# Nanobody design against a Pontibacter DsbA-like protein

The target is a DsbA-like thioredoxin domain-containing protein from Pontibacter. The site spans a helix and neighbouring strands and loops, combining hydrophobic side chains with polar and charged ones.

Target sequence: MENKKHDLLDVIHLIYVMDPMCSWCYGFAPVIKQLVAENEDKMQFKLVMGGLRPGTENPLEEQMKEGIKQHWQDVEKITEQPFDYDFFDRDDFVYDTEPACRAVVTVRYLKPEQELKMAEAVQSAFYAKNNDVTRPEVLASIATSLGLEEEEFLEKFNSEEMQEKTKQDFTIARHLQATAFPSLYLLNGTSIHLINRGYRPYDGMKAHLERVLRELAPDQNPLGD

Starting nanobody: QLQLVESGGGLVQPGGSLRLSCEASGFTVSTASMGWYRQAPGKQRELVAFIYRSGSTEYADSVKGRFTISRDNAKNTVYLQMNSLRPEDTAIYYCAAVIISIRDFGVYWGKGTPVTVSS

Here is the predicted structure of the unmutated complex.
Amino acid sequence: MENKKHDLLDVIHLIYVMDPMCSWCYGFAPVIKQLVAENEDKMQFKLVMGGLRPGTENPLEEQMKEGIKQHWQDVEKITEQPFDYDFFDRDDFVYDTEPACRAVVTVRYLKPEQELKMAEAVQSAFYAKNNDVTRPEVLASIATSLGLEEEEFLEKFNSEEMQEKTKQDFTIARHLQATAFPSLYLLNGTSIHLINRGYRPYDGMKAHLERVLRELAPDQNPLGD
Amino acid sequence: QLQLVESGGGLVQPGGSLRLSCEASGFTVSTASMGWYRQAPGKQRELVAFIYRSGSTEYADSVKGRFTISRDNAKNTVYLQMNSLRPEDTAIYYCAAVIISIRDFGVYWGKGTPVTVSS
Repeated sequence: MENKKHDLLDVIHLIYVMDPMCSWCYGFAPVIKQLVAENEDKMQFKLVMGGLRPGTENPLEEQMKEGIKQHWQDVEKITEQPFDYDFFDRDDFVYDTEPACRAVVTVRYLKPEQELKMAEAVQSAFYAKNNDVTRPEVLASIATSLGLEEEEFLEKFNSEEMQEKTKQDFTIARHLQATAFPSLYLLNGTSIHLINRGYRPYDGMKAHLERVLRELAPDQNPLGD
Repeated sequence: QLQLVESGGGLVQPGGSLRLSCEASGFTVSTASMGWYRQAPGKQRELVAFIYRSGSTEYADSVKGRFTISRDNAKNTVYLQMNSLRPEDTAIYYCAAVIISIRDFGVYWGKGTPVTVSS
């Protein structure tokens, strides 16, 4: 039982607002993974589901598919993340992002150390392998690959509690004014600092994070050079 | 410990008025976004009114012009003034706080106060 973490971990949180079915979040996945790993001794990490298209009921129309395909191509060009374009051969796909978000939130409550890995695995299943991550059985298969028990996951995933907790994530994202995904914030006490809205490659994001951290410590040596 | 305690609910005639109060403890209401939600029997909980940290407000279309949310920082309390009440306003009204801080991160709810609008 971790009942006490202090020093920087008790003072600073890194808040990441994303949706597993957002292509730029998939492009950002290697960047955030590296940033989290490099800063785990300095700050706590908070993942927030943003809700790109929660509860959408209408299938994708062909013109919308063309726009989404262009976004995937742009992400691939910039990030070199793998994409399975056979996705665009699906007919009548309903691009509802709530189930994938709720799966990540469910892992948060069942096995919190796997939360980010669940988001990453859902992204990879959707973008790289053309799996339909709107389906509970697909999400459960991903969760079991991370060490969760299938029946326990599905029972929790289907609960009203997890539906409500997922909506709470969307409410938090709205109040952070996360109007685009990915979005990254630094929380110090009650002070919220935007690091970046949208995709940024690792070197640029790291530099921006370090600049924001220096601004939180006003006694530090100002940048002179 | 974070707590939200609603009060001021009750039975009221159509066309009447009621003021709900939500007293907060364990945090300062000015550092949070605060809202009123309601849940009628057999229905999903829905947003009624919201006040952001900035003081900006937002209302459901069904209550716009009849309900007013306000905040009293000195009393650490949020109010919902409900005027021109209708039978369809009958519900349990819940206070909510969106708190984003190192200590407390999430959406926190009171236990609710019932409002019945009936002859």

All structures and binding effects described here are computed, not measured. Numbering is sequential along each chain and follows no antibody scheme.

In the starting model, the binder's CDR1 and CDR2 meet target Arg174 and His175 on the helix, while CDR3 reaches across helix, strands and loops. Each mutant is made from the template, meaning the best design so far.

## Ser101Thr

The likely effect of Ser101Thr is that binding gets neither stronger nor weaker. Either residue at this CDR3 position rests against target Thr190, so the added methyl group finds no new partner. Contacts around target His175 rearrange without evident benefit, and the template keeps serine.

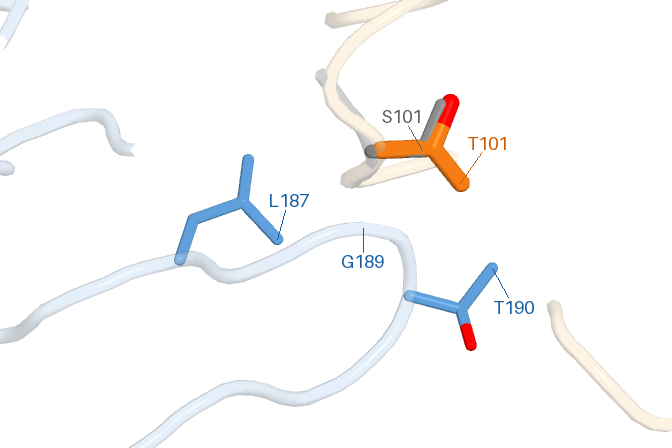
Ser101Thr, with the old side chain in gray, the new one in orange, and target Leu187, Gly189 and Thr190 in blue. The close-ups each come from a single predicted structure, whose polar contacts are dashed; the text counts only contacts that most of the models share.

## Glu58Tyr

In the Glu58Tyr mutant, predicted recognition of the target is about equal to the template's. Glu58 in CDR2 forms a salt bridge with target Arg174, which tyrosine only grazes. The bridge may be worth little, or a new hydrogen bond from binder Ser33 to target His175 may offset its loss. Glutamate stays.

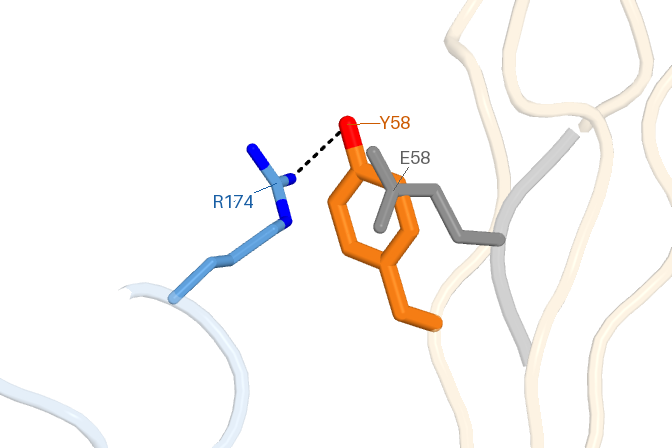
Glu58Tyr beside target Arg174.

## Phe50Trp

Set against the template, the Phe50Trp mutant is expected to bind about the same. Phe50 in CDR2 lies against target His175, and tryptophan keeps that contact while adding a hydrogen bond to it. Such a bond may do little more than replace one with water. The substitution is not carried forward.

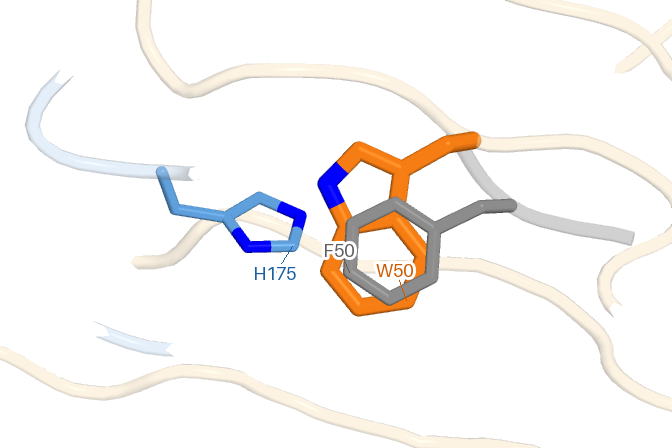
Phe50Trp beside target His175.

## Phe50Tyr + Tyr52Phe

Carrying Phe50Tyr + Tyr52Phe, the binder forms a modelled interaction that roughly matches the template's. Both original CDR2 rings touch target His175. Afterwards, Tyr50 hardly reaches it and Phe52 meets target Gln177 instead. Binder Ser33, Arg53 and Ile100 gain contacts with the histidine, perhaps compensating. The template is unchanged.

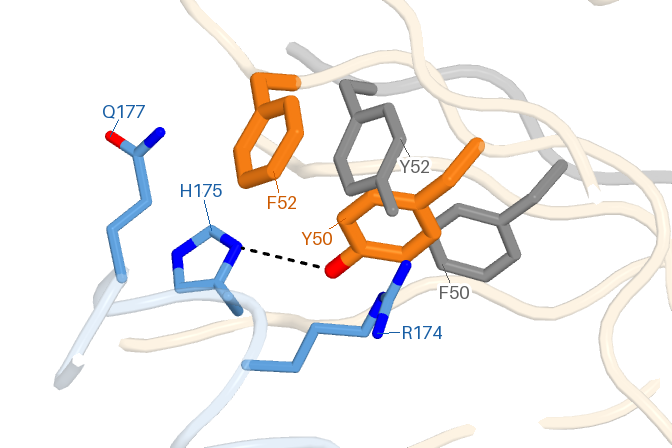
Phe50Tyr + Tyr52Phe with target Arg174, His175 and Gln177.

## Arg53Ile

The predicted effect of Arg53Ile is that binding gets stronger. Arg53 in CDR2 only brushes target Thr190 and Ile192, whereas isoleucine settles against target His175. Nearby, binder Ser33 gains a hydrogen bond to His175, and Phe50 and Tyr52 meet target Arg174, although Phe50 leaves the histidine and binder Ile100 leaves target Leu176.

A compact hydrophobic side chain plausibly fits this helix better than a long, charged one with no acidic partner. This mutant becomes the template.

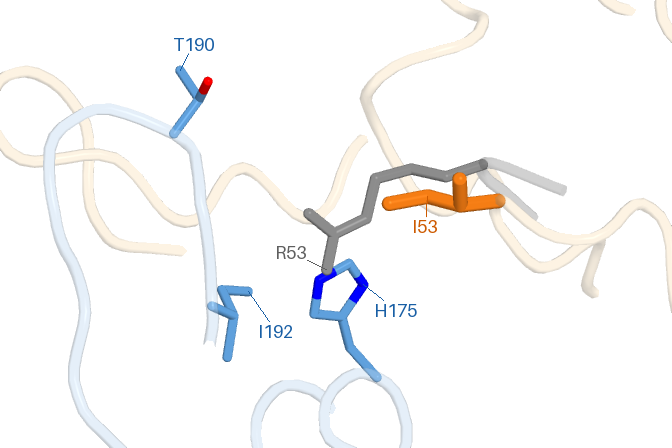
Arg53Ile with target His175, Thr190 and Ile192.

## Ile102Thr

In the Ile102Thr mutant, computed recognition is about level with the template's. Ile102 in CDR3 contacts target Val11, Ile12, His13, Leu187 and Gly189, and shares a backbone hydrogen bond with Gly189. Threonine, also beta-branched, keeps all but the Ile12 contact, while binder Tyr37 gains a hydrogen bond to target Thr171. The position seems to tolerate some polarity, but isoleucine stays.

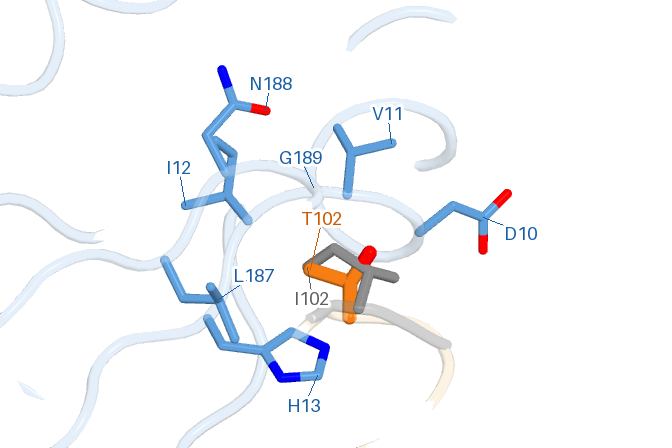
Ile102Thr among target Val11, Ile12, His13, Leu187 and Gly189.

## Ile102Pro

The Ile102Pro mutant and the template are predicted to bind about equally. Proline has no amide hydrogen, and the backbone bond to target Gly189 disappears. The ring gains target Asp10 but loses Ile12 and Leu187, while binder Ser101 and Phe105 lose target Thr190 and Leu187, respectively. The contacts do not explain why these losses cost so little. Proline is not adopted.

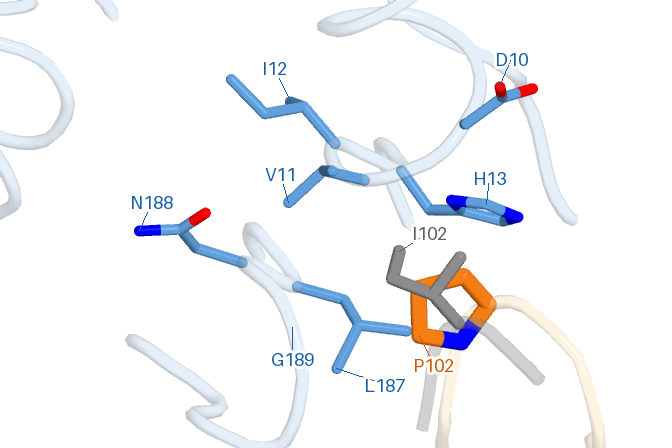
Ile102Pro among target Asp10, Val11, Ile12, His13, Leu187 and Gly189.

## Phe105Trp

Carrying Phe105Trp, the binder forms an interaction predicted to be far stronger than the template's. Both CDR3 rings sit against target Ile15, Lys46, Val48, Ile172 and Leu187, a largely hydrophobic patch where strands meet helix. Since the partners are the same, the larger indole probably fills the space more completely and buries more nonpolar surface. Trp105 joins Ile53 in the template.

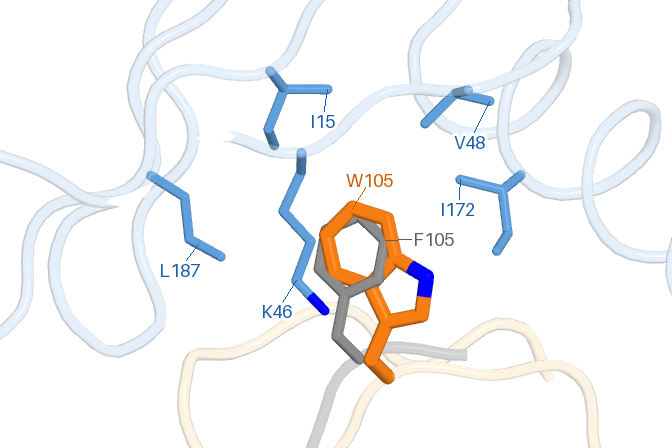
Phe105Trp with target Ile15, Lys46, Val48, Ile172 and Leu187.

## Ser33Asn

The expected effect of Ser33Asn is that binding gets weaker. Both residues at this CDR1 position touch target His175 and hydrogen-bond to it. With asparagine, however, binder Arg45 loses its salt bridge to target Glu164, and binder Phe50 and Tyr52 come away from target Arg174.

Binder Ile100 regains target Leu176, and Val107 adds a backbone hydrogen bond to target Gln168, apparently without making up the difference. The longer side chain may nudge the nanobody out of position. Serine stays.

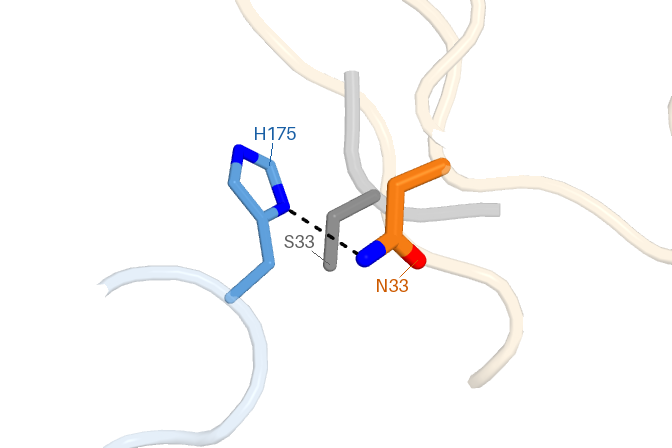
Ser33Asn beside target His175.

## Ile102Asn + Trp105Phe

In the Ile102Asn + Trp105Phe mutant, predicted recognition is far poorer than in the template. Asn102 keeps the backbone bond to target Gly189 and adds a hydrogen bond to the backbone of target Asp10, but loses His13 and Leu187. Phe105 also falls short of target Leu187.

The earlier single substitution at 105 suggests that removing tryptophan accounts for much of the loss, though asparagine's own effect is unknown. Neither is kept.

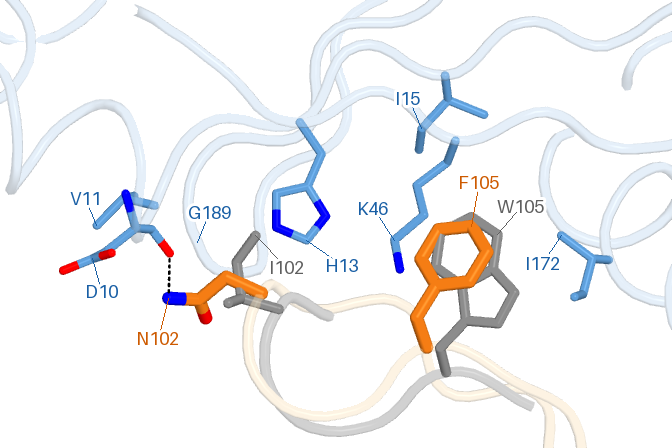
Ile102Asn + Trp105Phe with target Asp10, Val11, His13, Ile15, Lys46, Ile172 and Gly189.

## Ile100Val + Ser101Thr

Compared with the template, the Ile100Val + Ser101Thr mutant is computed to bind tighter. In CDR3, Val100 retains target Ile172, His175 and Ile192 but gives up Leu187, and Thr101 touches target Thr190 as serine does.

These contacts do not explain the gain. Ser101Thr alone is neutral on the starting design, but valine is not tested alone, so the benefit could come from valine or from the combination. One possibility is that a shorter residue at 100 eases the fit of Trp105, which also touches target Leu187. Both substitutions enter the template.

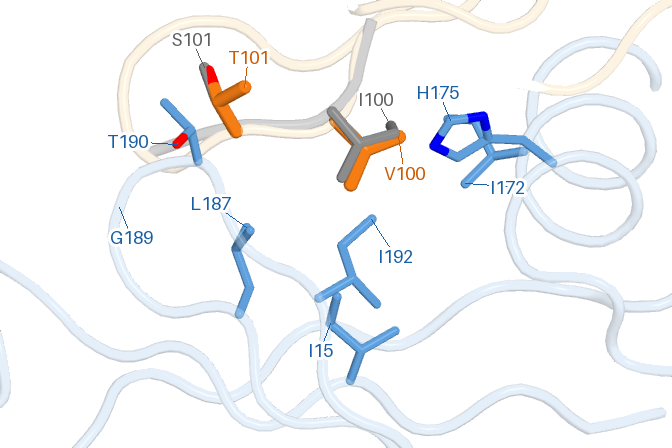
Ile100Val + Ser101Thr with target Ile172, His175, Leu187, Thr190 and Ile192.

## Ile102Thr alongside Val100 and Thr101

Carrying Ile102Thr in this setting, the binder has a predicted interaction that about matches the template's. Threonine exchanges target Val11 for Asn188 while holding His13, Leu187 and the backbone bond to Gly189. Again, a fully hydrophobic side chain appears unnecessary here. The template retains isoleucine.

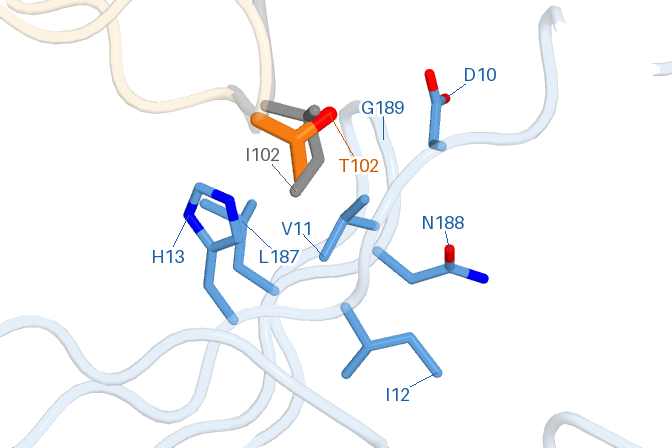
Ile102Thr among target Val11, His13, Leu187, Asn188 and Gly189.

## Gly106Met

The predicted effect of Gly106Met is that binding gets far weaker. Gly106 in CDR3 only skims target Gln168, and methionine finds no stable partner on the target, so contacts alone cannot account for the drop. Glycine may permit a backbone shape or close approach that seats the adjacent Trp105. It stays in the template.

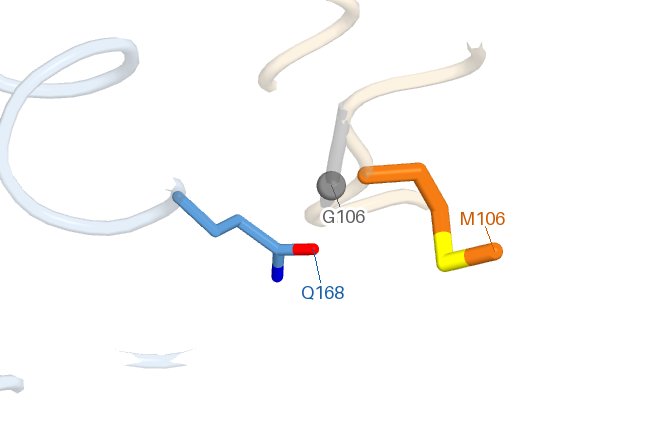
Gly106Met beside target Gln168.

## Glu58Asp

In the Glu58Asp mutant, modelled recognition is essentially that of the template. Aspartate is shorter by a methylene group yet still forms the salt bridge with target Arg174, suggesting some slack in this pairing. The substitution is not carried forward.

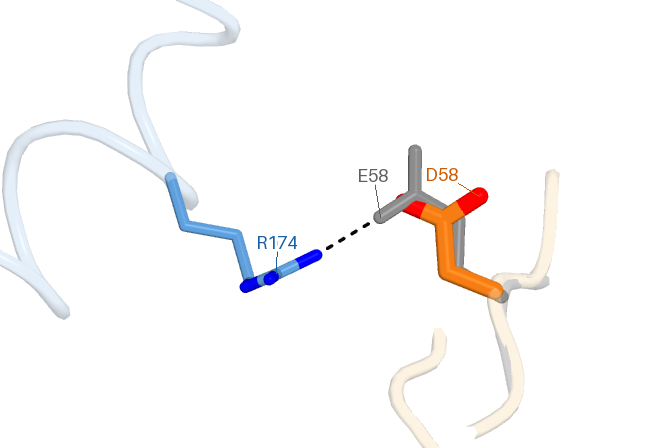
Glu58Asp beside target Arg174.

## Glu58Gln

The Glu58Gln mutant is expected to bind about as well as the template. Neutral glutamine replaces the salt bridge to target Arg174 with a hydrogen bond. Together with the tyrosine and aspartate results, this suggests that charge at binder position 58 contributes little. Glutamate remains.

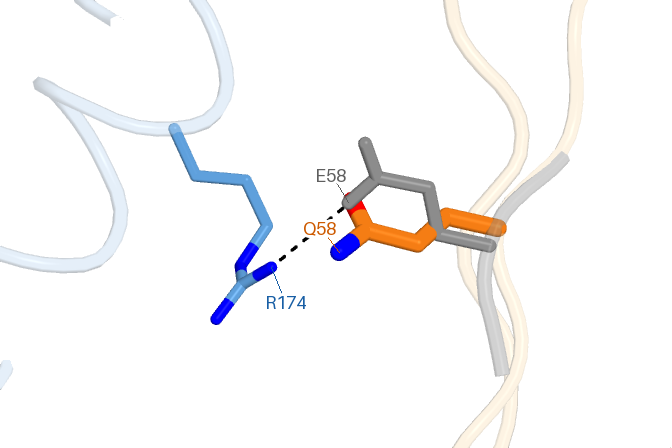
Glu58Gln beside target Arg174.

## Arg53Ile + Ile100Val + Ser101Thr + Phe105Trp

The best design overall carries these four substitutions. It is predicted to bind far better than the starting nanobody, and its interface is modelled with confidence.

Final nanobody: QLQLVESGGGLVQPGGSLRLSCEASGFTVSTASMGWYRQAPGKQRELVAFIYISGSTEYADSVKGRFTISRDNAKNTVYLQMNSLRPEDTAIYYCAAVIVTIRDWGVYWGKGTPVTVSS

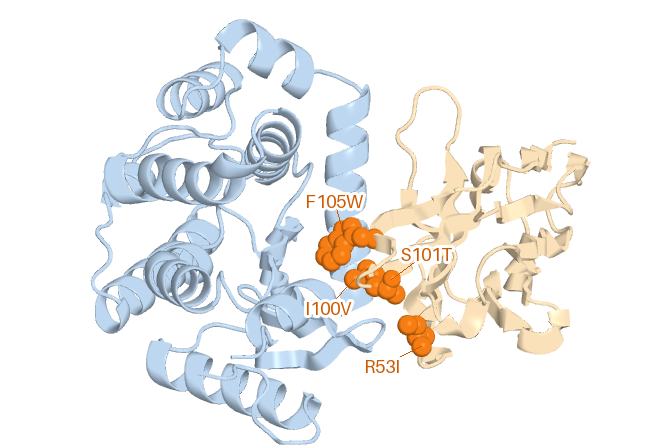
The final complex, with the target in pale blue, the binder in pale orange and the substituted side chains as orange spheres.

## What this target wants from a binder

The predictions favor a large aromatic residue, tryptophan over phenylalanine, at binder position 105, against target Ile15, Lys46, Val48, Ile172 and Leu187. In the same loop, they favor glycine at 106 and the pairing of Val100 with Thr101.

Around target His175, they favor a compact hydrophobic residue at binder position 53 and a small hydrogen-bonding one at 33. Aromatic residues at 50 and 52 lie against target Arg174, with no preference among the rings tried. Framework Gln44, Arg45 and Leu47 reach target Lys167, Glu164 and Arg174, respectively, and binder Val98 and Val107 also touch the helix, but these positions are untested.

Binder positions 58 and 102 accept each single substitution tried, without predicted gain. The changes to avoid are a long side chain such as methionine at 106, asparagine at 33, and a return to Phe105 or Arg53. Overall, the models appear to reward close hydrophobic fit more than additional polar bonds.